# Changing a helical minibinder against a bacterial DUF721 domain-containing protein

The surface this binder covers has two parts: a helical stretch where leucines and alanines lie among charged side chains, and a neighbouring patch of largely nonpolar strands. It belongs to a bacterial DUF721 domain-containing protein, and the 73-residue binder lays two helices across it.

Target sequence: MSNKARSGRFRTLGEAAKNLLDARLGSKLKDYEAVQAWPDAAGPKIASRCVALGIKSDILYVTVPTKVWFTELKALKKKLILNVNQRVGREVIKDIKFITGSSKRKQ

Starting binder: NNEEYKEEAIRIAEENFEDGAREFRKAIRELKELAKEDPEAAELLEKIEKLFRDTTRFMRGLIRKAKAVLAEQ

Here is the predicted structure of the unmutated complex.
């Protein structure tokens, strides 16, 4: 009973567990991979002042401290996207959105 | 009003952290049921619980750093 049923049943349950993790955690694991890659992808100067907070809809959200940083990083966006994805080893982000703390944007 | 924008940015990060924690807890609950009868699920549960603890500590440190960065201006 246990060895045969266990082998077949546990393979099926093991697949169910992996599917469960993909369904519930897949996007959050992408978040963590991208956030962990950001310091190396951006370099120490940028990473000390600009913090990646996570991914939503394949967009990496990054805080910037001032409008000057926002303008500079906006010009580097394509390179930063490529650097993040390259360090993760796959395409986890399609875009980066820079959030400044100095602007009352939402009203 | 810079304080409102700083609070909003931190609130977004905290919301993403809370959403992630909620999904981890749901996954762990469901994995615990599978792990009772599936050794592969039990191994995965152990890894996911460790990942949840490590990720929680990491994200709290990130939010703390983001607060410090935004407070500089």

All structures here are computer models, and every effect on binding is predicted from them rather than measured. Each round changes binder residues in the template, meaning the best design so far, and is judged against it.

## Round 1: proline 39 to leucine, lysine 65 to isoleucine

These changes are expected to hurt. In helix 2, Pro39 has no steady target contact, while Lys65 hydrogen-bonds to the backbone of target Ala47. An isoleucine side chain cannot make that bond, a plausible cost, although the variant cannot be placed reliably.

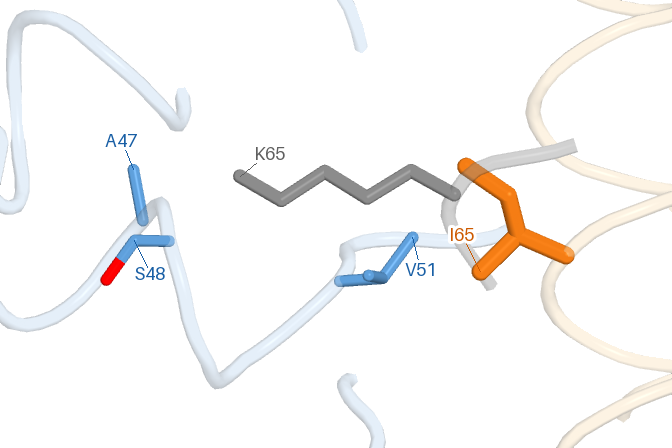
Lysine 65 to isoleucine near target Ala47, Ser48 and Val51, with the old side chain gray, the new orange and target residues blue. Here and below, any dashes link polar atoms that lie close in one sampled model; the text counts only contacts that most of the models share.

## Round 2: glutamate 4 to aspartate, glutamate 30 to leucine

Predicted binding is about the same, so the template stays. In helix 1, Glu4 grazes target Lys104, and Glu30 forms a salt bridge with target Arg24. Leucine forfeits that charge pair, but the uncertain model cannot explain why this is tolerated.

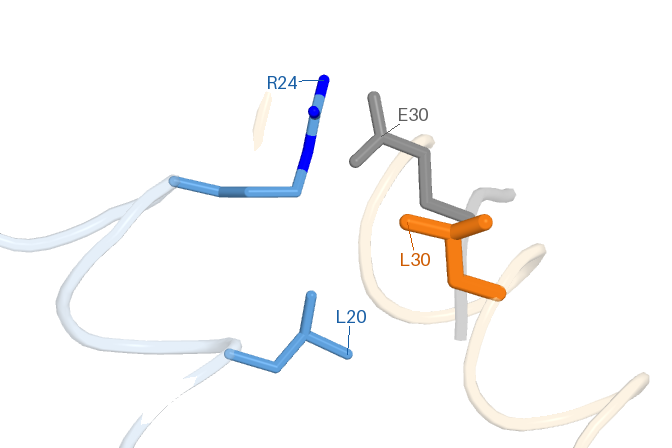
Glutamate 30 to leucine beside target Leu20 and Arg24.

## Round 3: leucine 34 to tyrosine, isoleucine 48 to valine

Again the prediction hardly moves. Tyr34 keeps target Ala17 and also reaches Leu20, while the shorter Val48 keeps target Leu21 but loses Leu25. The two effects may cancel.

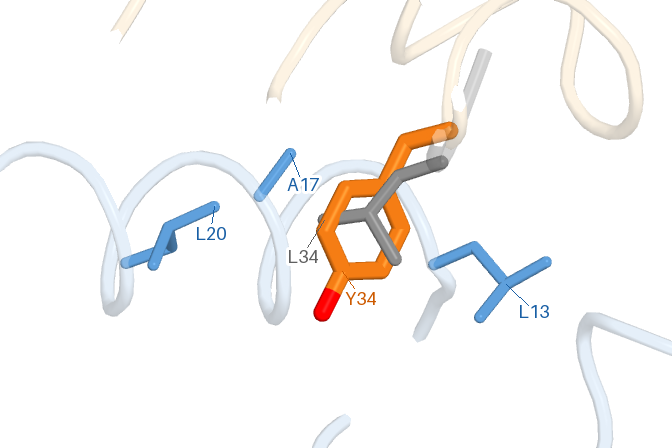
Leucine 34 to tyrosine near target Leu13, Ala17 and Leu20.

## Round 4: tyrosine 5 to glutamate, lysine 26 to glutamate

This pair is predicted to be neutral. Glu26 turns a like-charge encounter with target Arg24 into a salt bridge, but Glu5 gives up the ring's packing along target Gly101 to Lys104. Better electrostatics may be offsetting poorer packing.

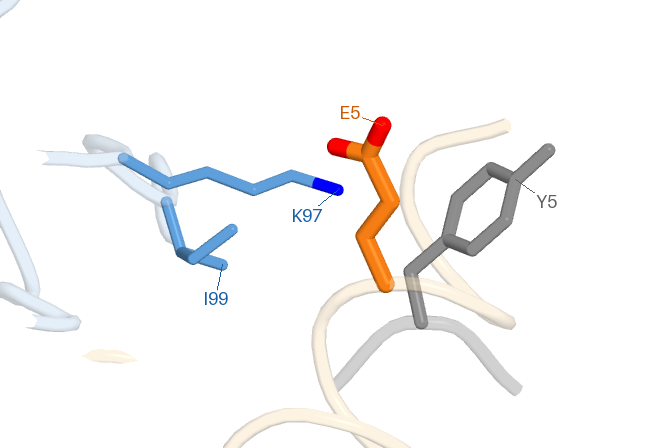
Tyrosine 5 to glutamate near target Lys97 and Ile99, with the old binder overlaid on the new pose.

## Round 5: glutamate 37 to lysine, glutamine 73 to lysine

Expected binding holds level. Lys37 only brushes target Leu13, and Lys73, at the binder's tip, loses glutamine's contacts with target Pro65 and Thr66, which may therefore matter little.

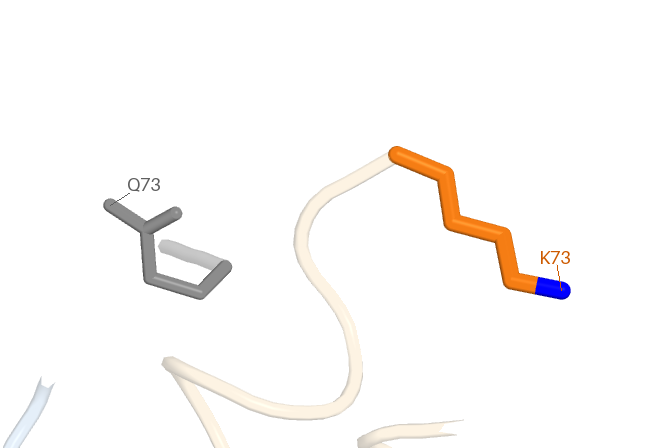
Glutamine 73 to lysine, with the old binder overlaid on the new pose.

## Round 6: asparagine 1 to serine, alanine 41 to arginine

The result is a predicted loss. Asn1 skims target Lys104, and Ala41, early in helix 2, skims target Ala17. Arginine may be too bulky there, though no dependable pose supports this.

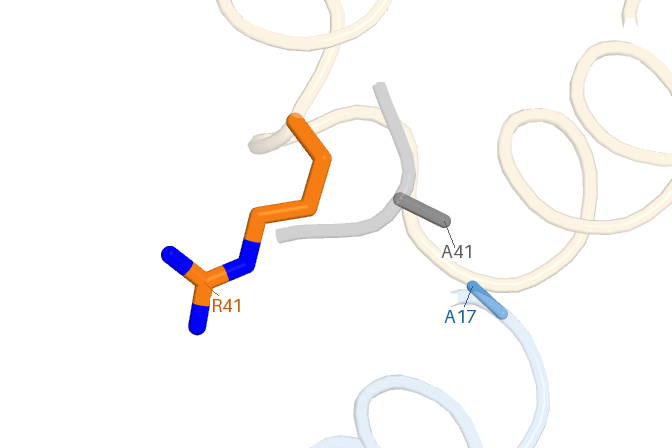
Alanine 41 to arginine near target Ala17, with the variant overlaid on the earlier pose.

## Round 7: glutamate 8 to arginine, glutamine 73 to valine

A large predicted gain makes this the new template. Arg8 lightly touches target Tyr61 and Ile99, where glutamate had no steady contact, and Val73 offers target Pro65 a nonpolar partner. Binder Tyr5 also trades target Lys104 for Ile99, Thr100 and a hydrogen bond to the Val64 backbone. The benefit may be partly indirect, and neither change can claim it alone.

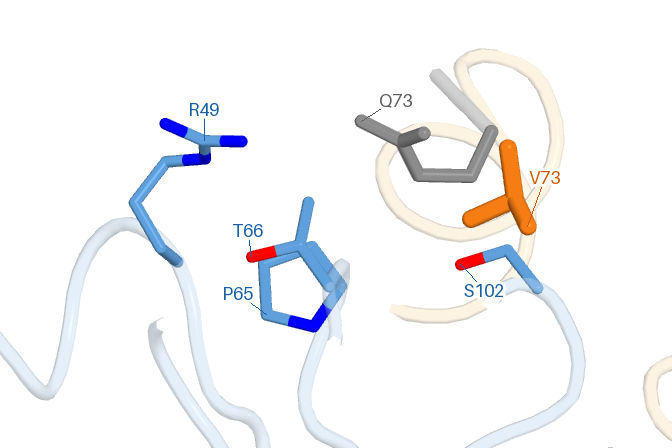
Glutamine 73 to valine near target Arg49, Pro65 and Thr66.

## Round 8: asparagine 16 to valine, glutamate 40 to arginine

No real difference is predicted. Asn16 hydrogen-bonds with target Lys28 and Tyr32, whereas valine rests against target Gly54 and Lys56, perhaps replacing polar bonds with comparable packing. Arg40 stays at the fringe of the interface.

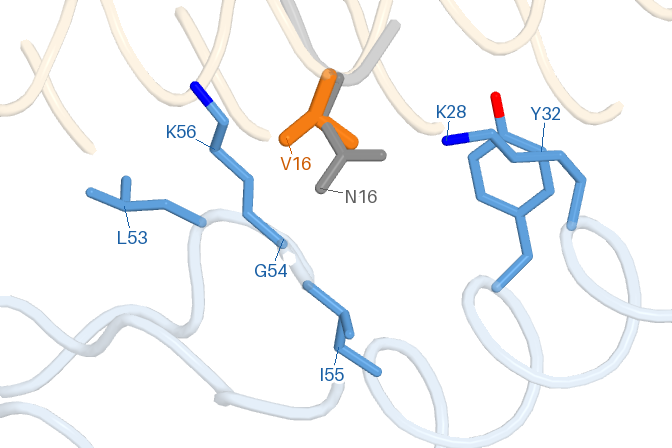
Asparagine 16 to valine among target Lys28, Tyr32, Gly54 and Lys56.

## Round 9: glutamate 15 to leucine, leucine 31 to lysine

Predicted binding is far weaker. Glu15 has no lasting target partner, but Leu31 sits against target Ala17 on the nonpolar helical face. Burying a charge there is the likelier problem, though the variant has no trustworthy pose.

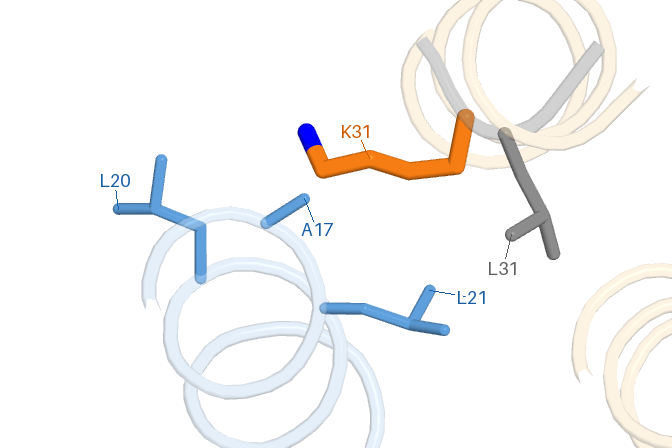
Leucine 31 to lysine facing target Ala17, Leu20 and Leu21.

## Round 10: alanine 9 to glutamate, leucine 62 to glycine

Together these are expected to hurt. Leu62 covers target strand residues Val51, Ala52 and Leu53; glycine removes most of that packing and may loosen helix 2. Glu9 presses a charge against target Ile99, the binder shifts, and its Tyr5 loses the contacts gained in round 7.

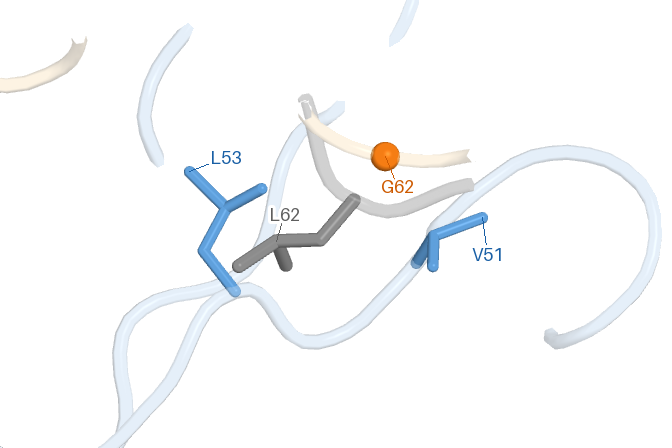
Leucine 62 to glycine near target Val51 and Leu53, with the old binder overlaid on the new pose.

## Round 11: threonine 55 to tyrosine, valine 69 to isoleucine

Predicted binding is much stronger, and both changes are kept. Their partners stay the same: target Tyr32 for position 55 and target Arg49 for position 69. Binder Phe58 now meets Tyr32 too, while binder Asn16 and Phe24 let go of it. The larger side chains plausibly fill existing contacts better, with two rings gathered around the target's tyrosine.

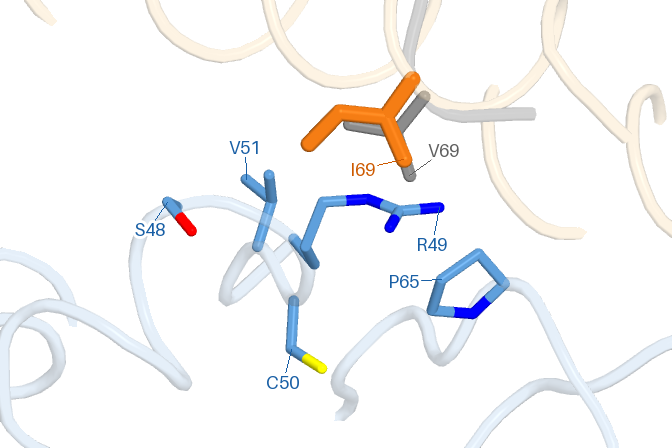
Valine 69 to isoleucine near target Arg49, Val51 and Pro65.

## Round 12: alanine 13 to leucine, alanine 66 to leucine

This pair is expected to help and joins the template. Leu13 keeps the contact with target Leu53, and Leu66 settles on target Val51, which alanine scarcely reached. Fuller cover of the nonpolar strand may explain the gain, although binder Asn16 also picks up hydrogen bonds to target Lys28 and Asp31.

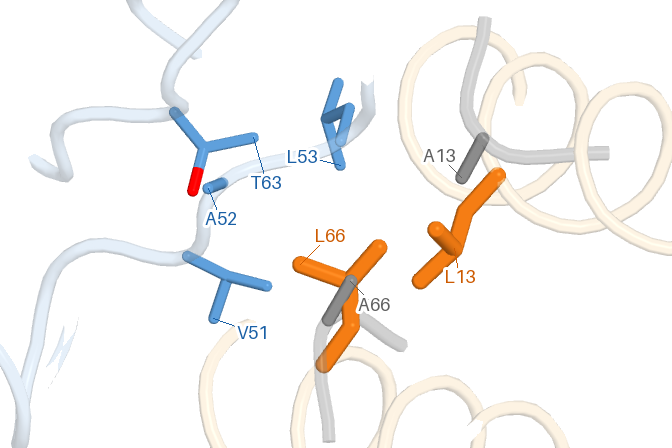
Alanines 13 and 66 to leucine near target Val51, Leu53 and Thr63.

## Round 13: asparagine 1 to serine, leucine 62 to isoleucine

Modelled binding weakens. Position 1 grazes target Gly101 either way, but Ile62 loses leucine's packing on target Val51. Branching nearer the backbone may fit poorly, though serine, also present in round 6, cannot be cleared.

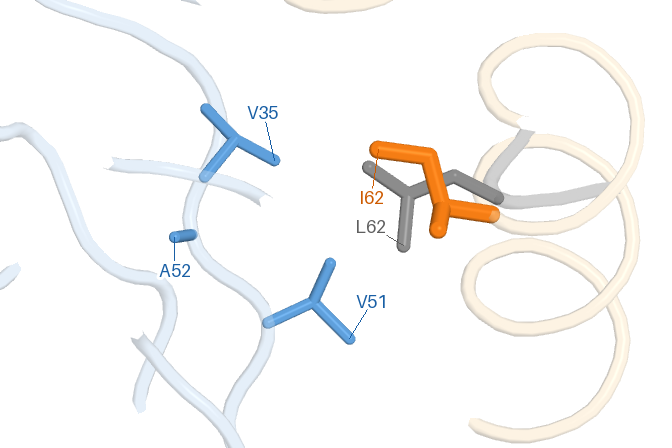
Leucine 62 to isoleucine near target Val35, Val51 and Ala52.

## Round 14: leucine 31 to threonine, leucine 34 to phenylalanine

Here the predicted loss is large, and the pose is uncertain. Both leucines lie against target Ala17, with Leu31 also reaching target Leu21. Since position 34 accepted a ring in round 3, suspicion falls on the small, polar threonine.

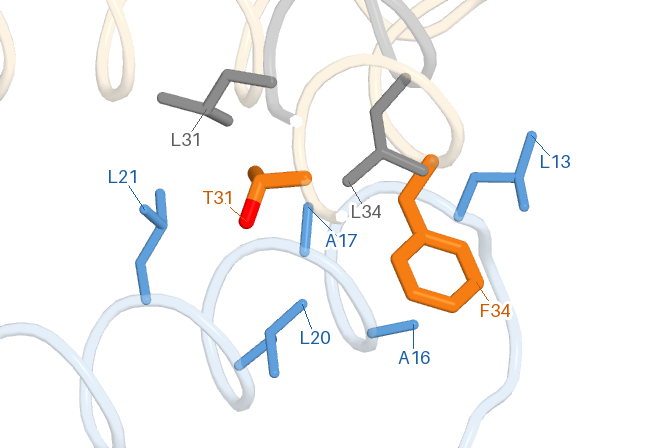
Leucine 31 to threonine and leucine 34 to phenylalanine near target Ala17, Leu20 and Leu21.

## Round 15: asparagine 2 to leucine, tyrosine 55 to phenylalanine

Weaker binding is predicted. Leu2 drops faint contacts with target Gly101 and Ser102, Phe55 still meets target Tyr32, and binder Asn16 loses a backbone hydrogen bond to target Lys28. The contacts do not reveal whether the missing hydroxyl matters.

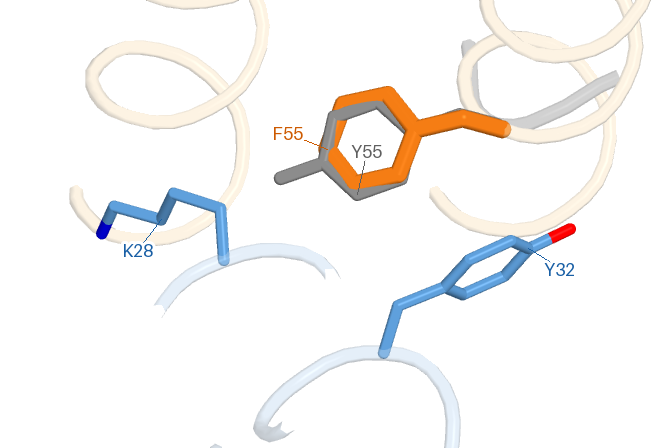
Tyrosine 55 to phenylalanine beside target Lys28 and Tyr32.

## Round 16: glutamate 23 to asparagine, leucine 66 to lysine

These changes are expected to hurt badly. Asparagine cannot keep Glu23's salt bridge with target Arg24, and lysine brings charge where Leu66 covered target Val51. Either could be responsible, and no reliable pose separates them.

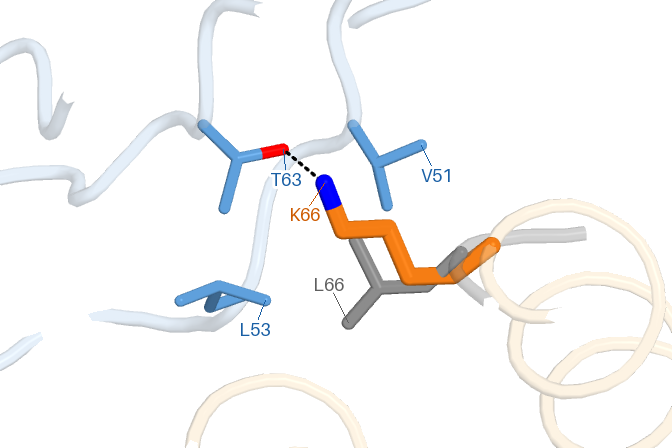
Leucine 66 to lysine near target Val51, Leu53 and Thr63.

## The final design and what this target wants

The round 12 template is the best overall, with far stronger predicted binding than the start and a confidently modelled interface. It carries Arg8, Leu13, Tyr55, Leu66, Ile69 and Val73.

Final binder: NNEEYKERAIRILEENFEDGAREFRKAIRELKELAKEDPEAAELLEKIEKLFRDYTRFMRGLIRKLKAILAEV

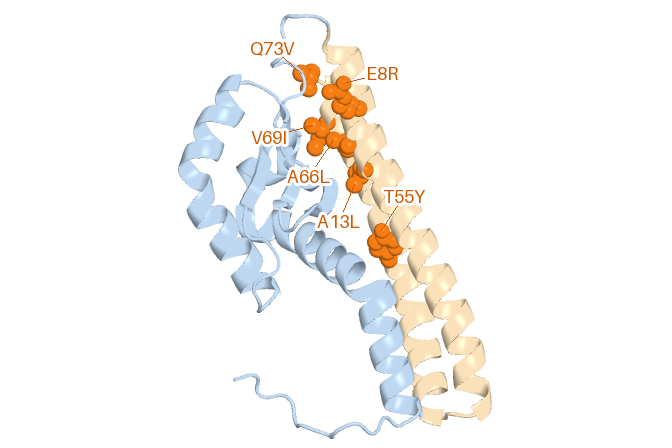
The final complex, with the target pale blue, the binder pale orange and changed side chains as orange spheres.

The predictions favor nonpolar cover on both parts of the site, though paired changes leave individual roles inferred. On the helical side, that means binder Leu31 against target Ala17 and Leu21, and the rings of binder Tyr55 and Phe58 around target Tyr32. Over the strand, it means leucines at binder positions 13, 62 and 66 covering target Val51 and Leu53, with binder Ile69 alongside on target Arg49.

Polar contacts complete the interface: binder Glu23 with target Arg24, and binder Lys65 with the backbone of target Ala47. Binder positions 16, 30 and 34 appear more forgiving. The predictions argue against polarity at 31, charge at 66, a shrunken or differently branched side chain at 62, and probably bulk at 41.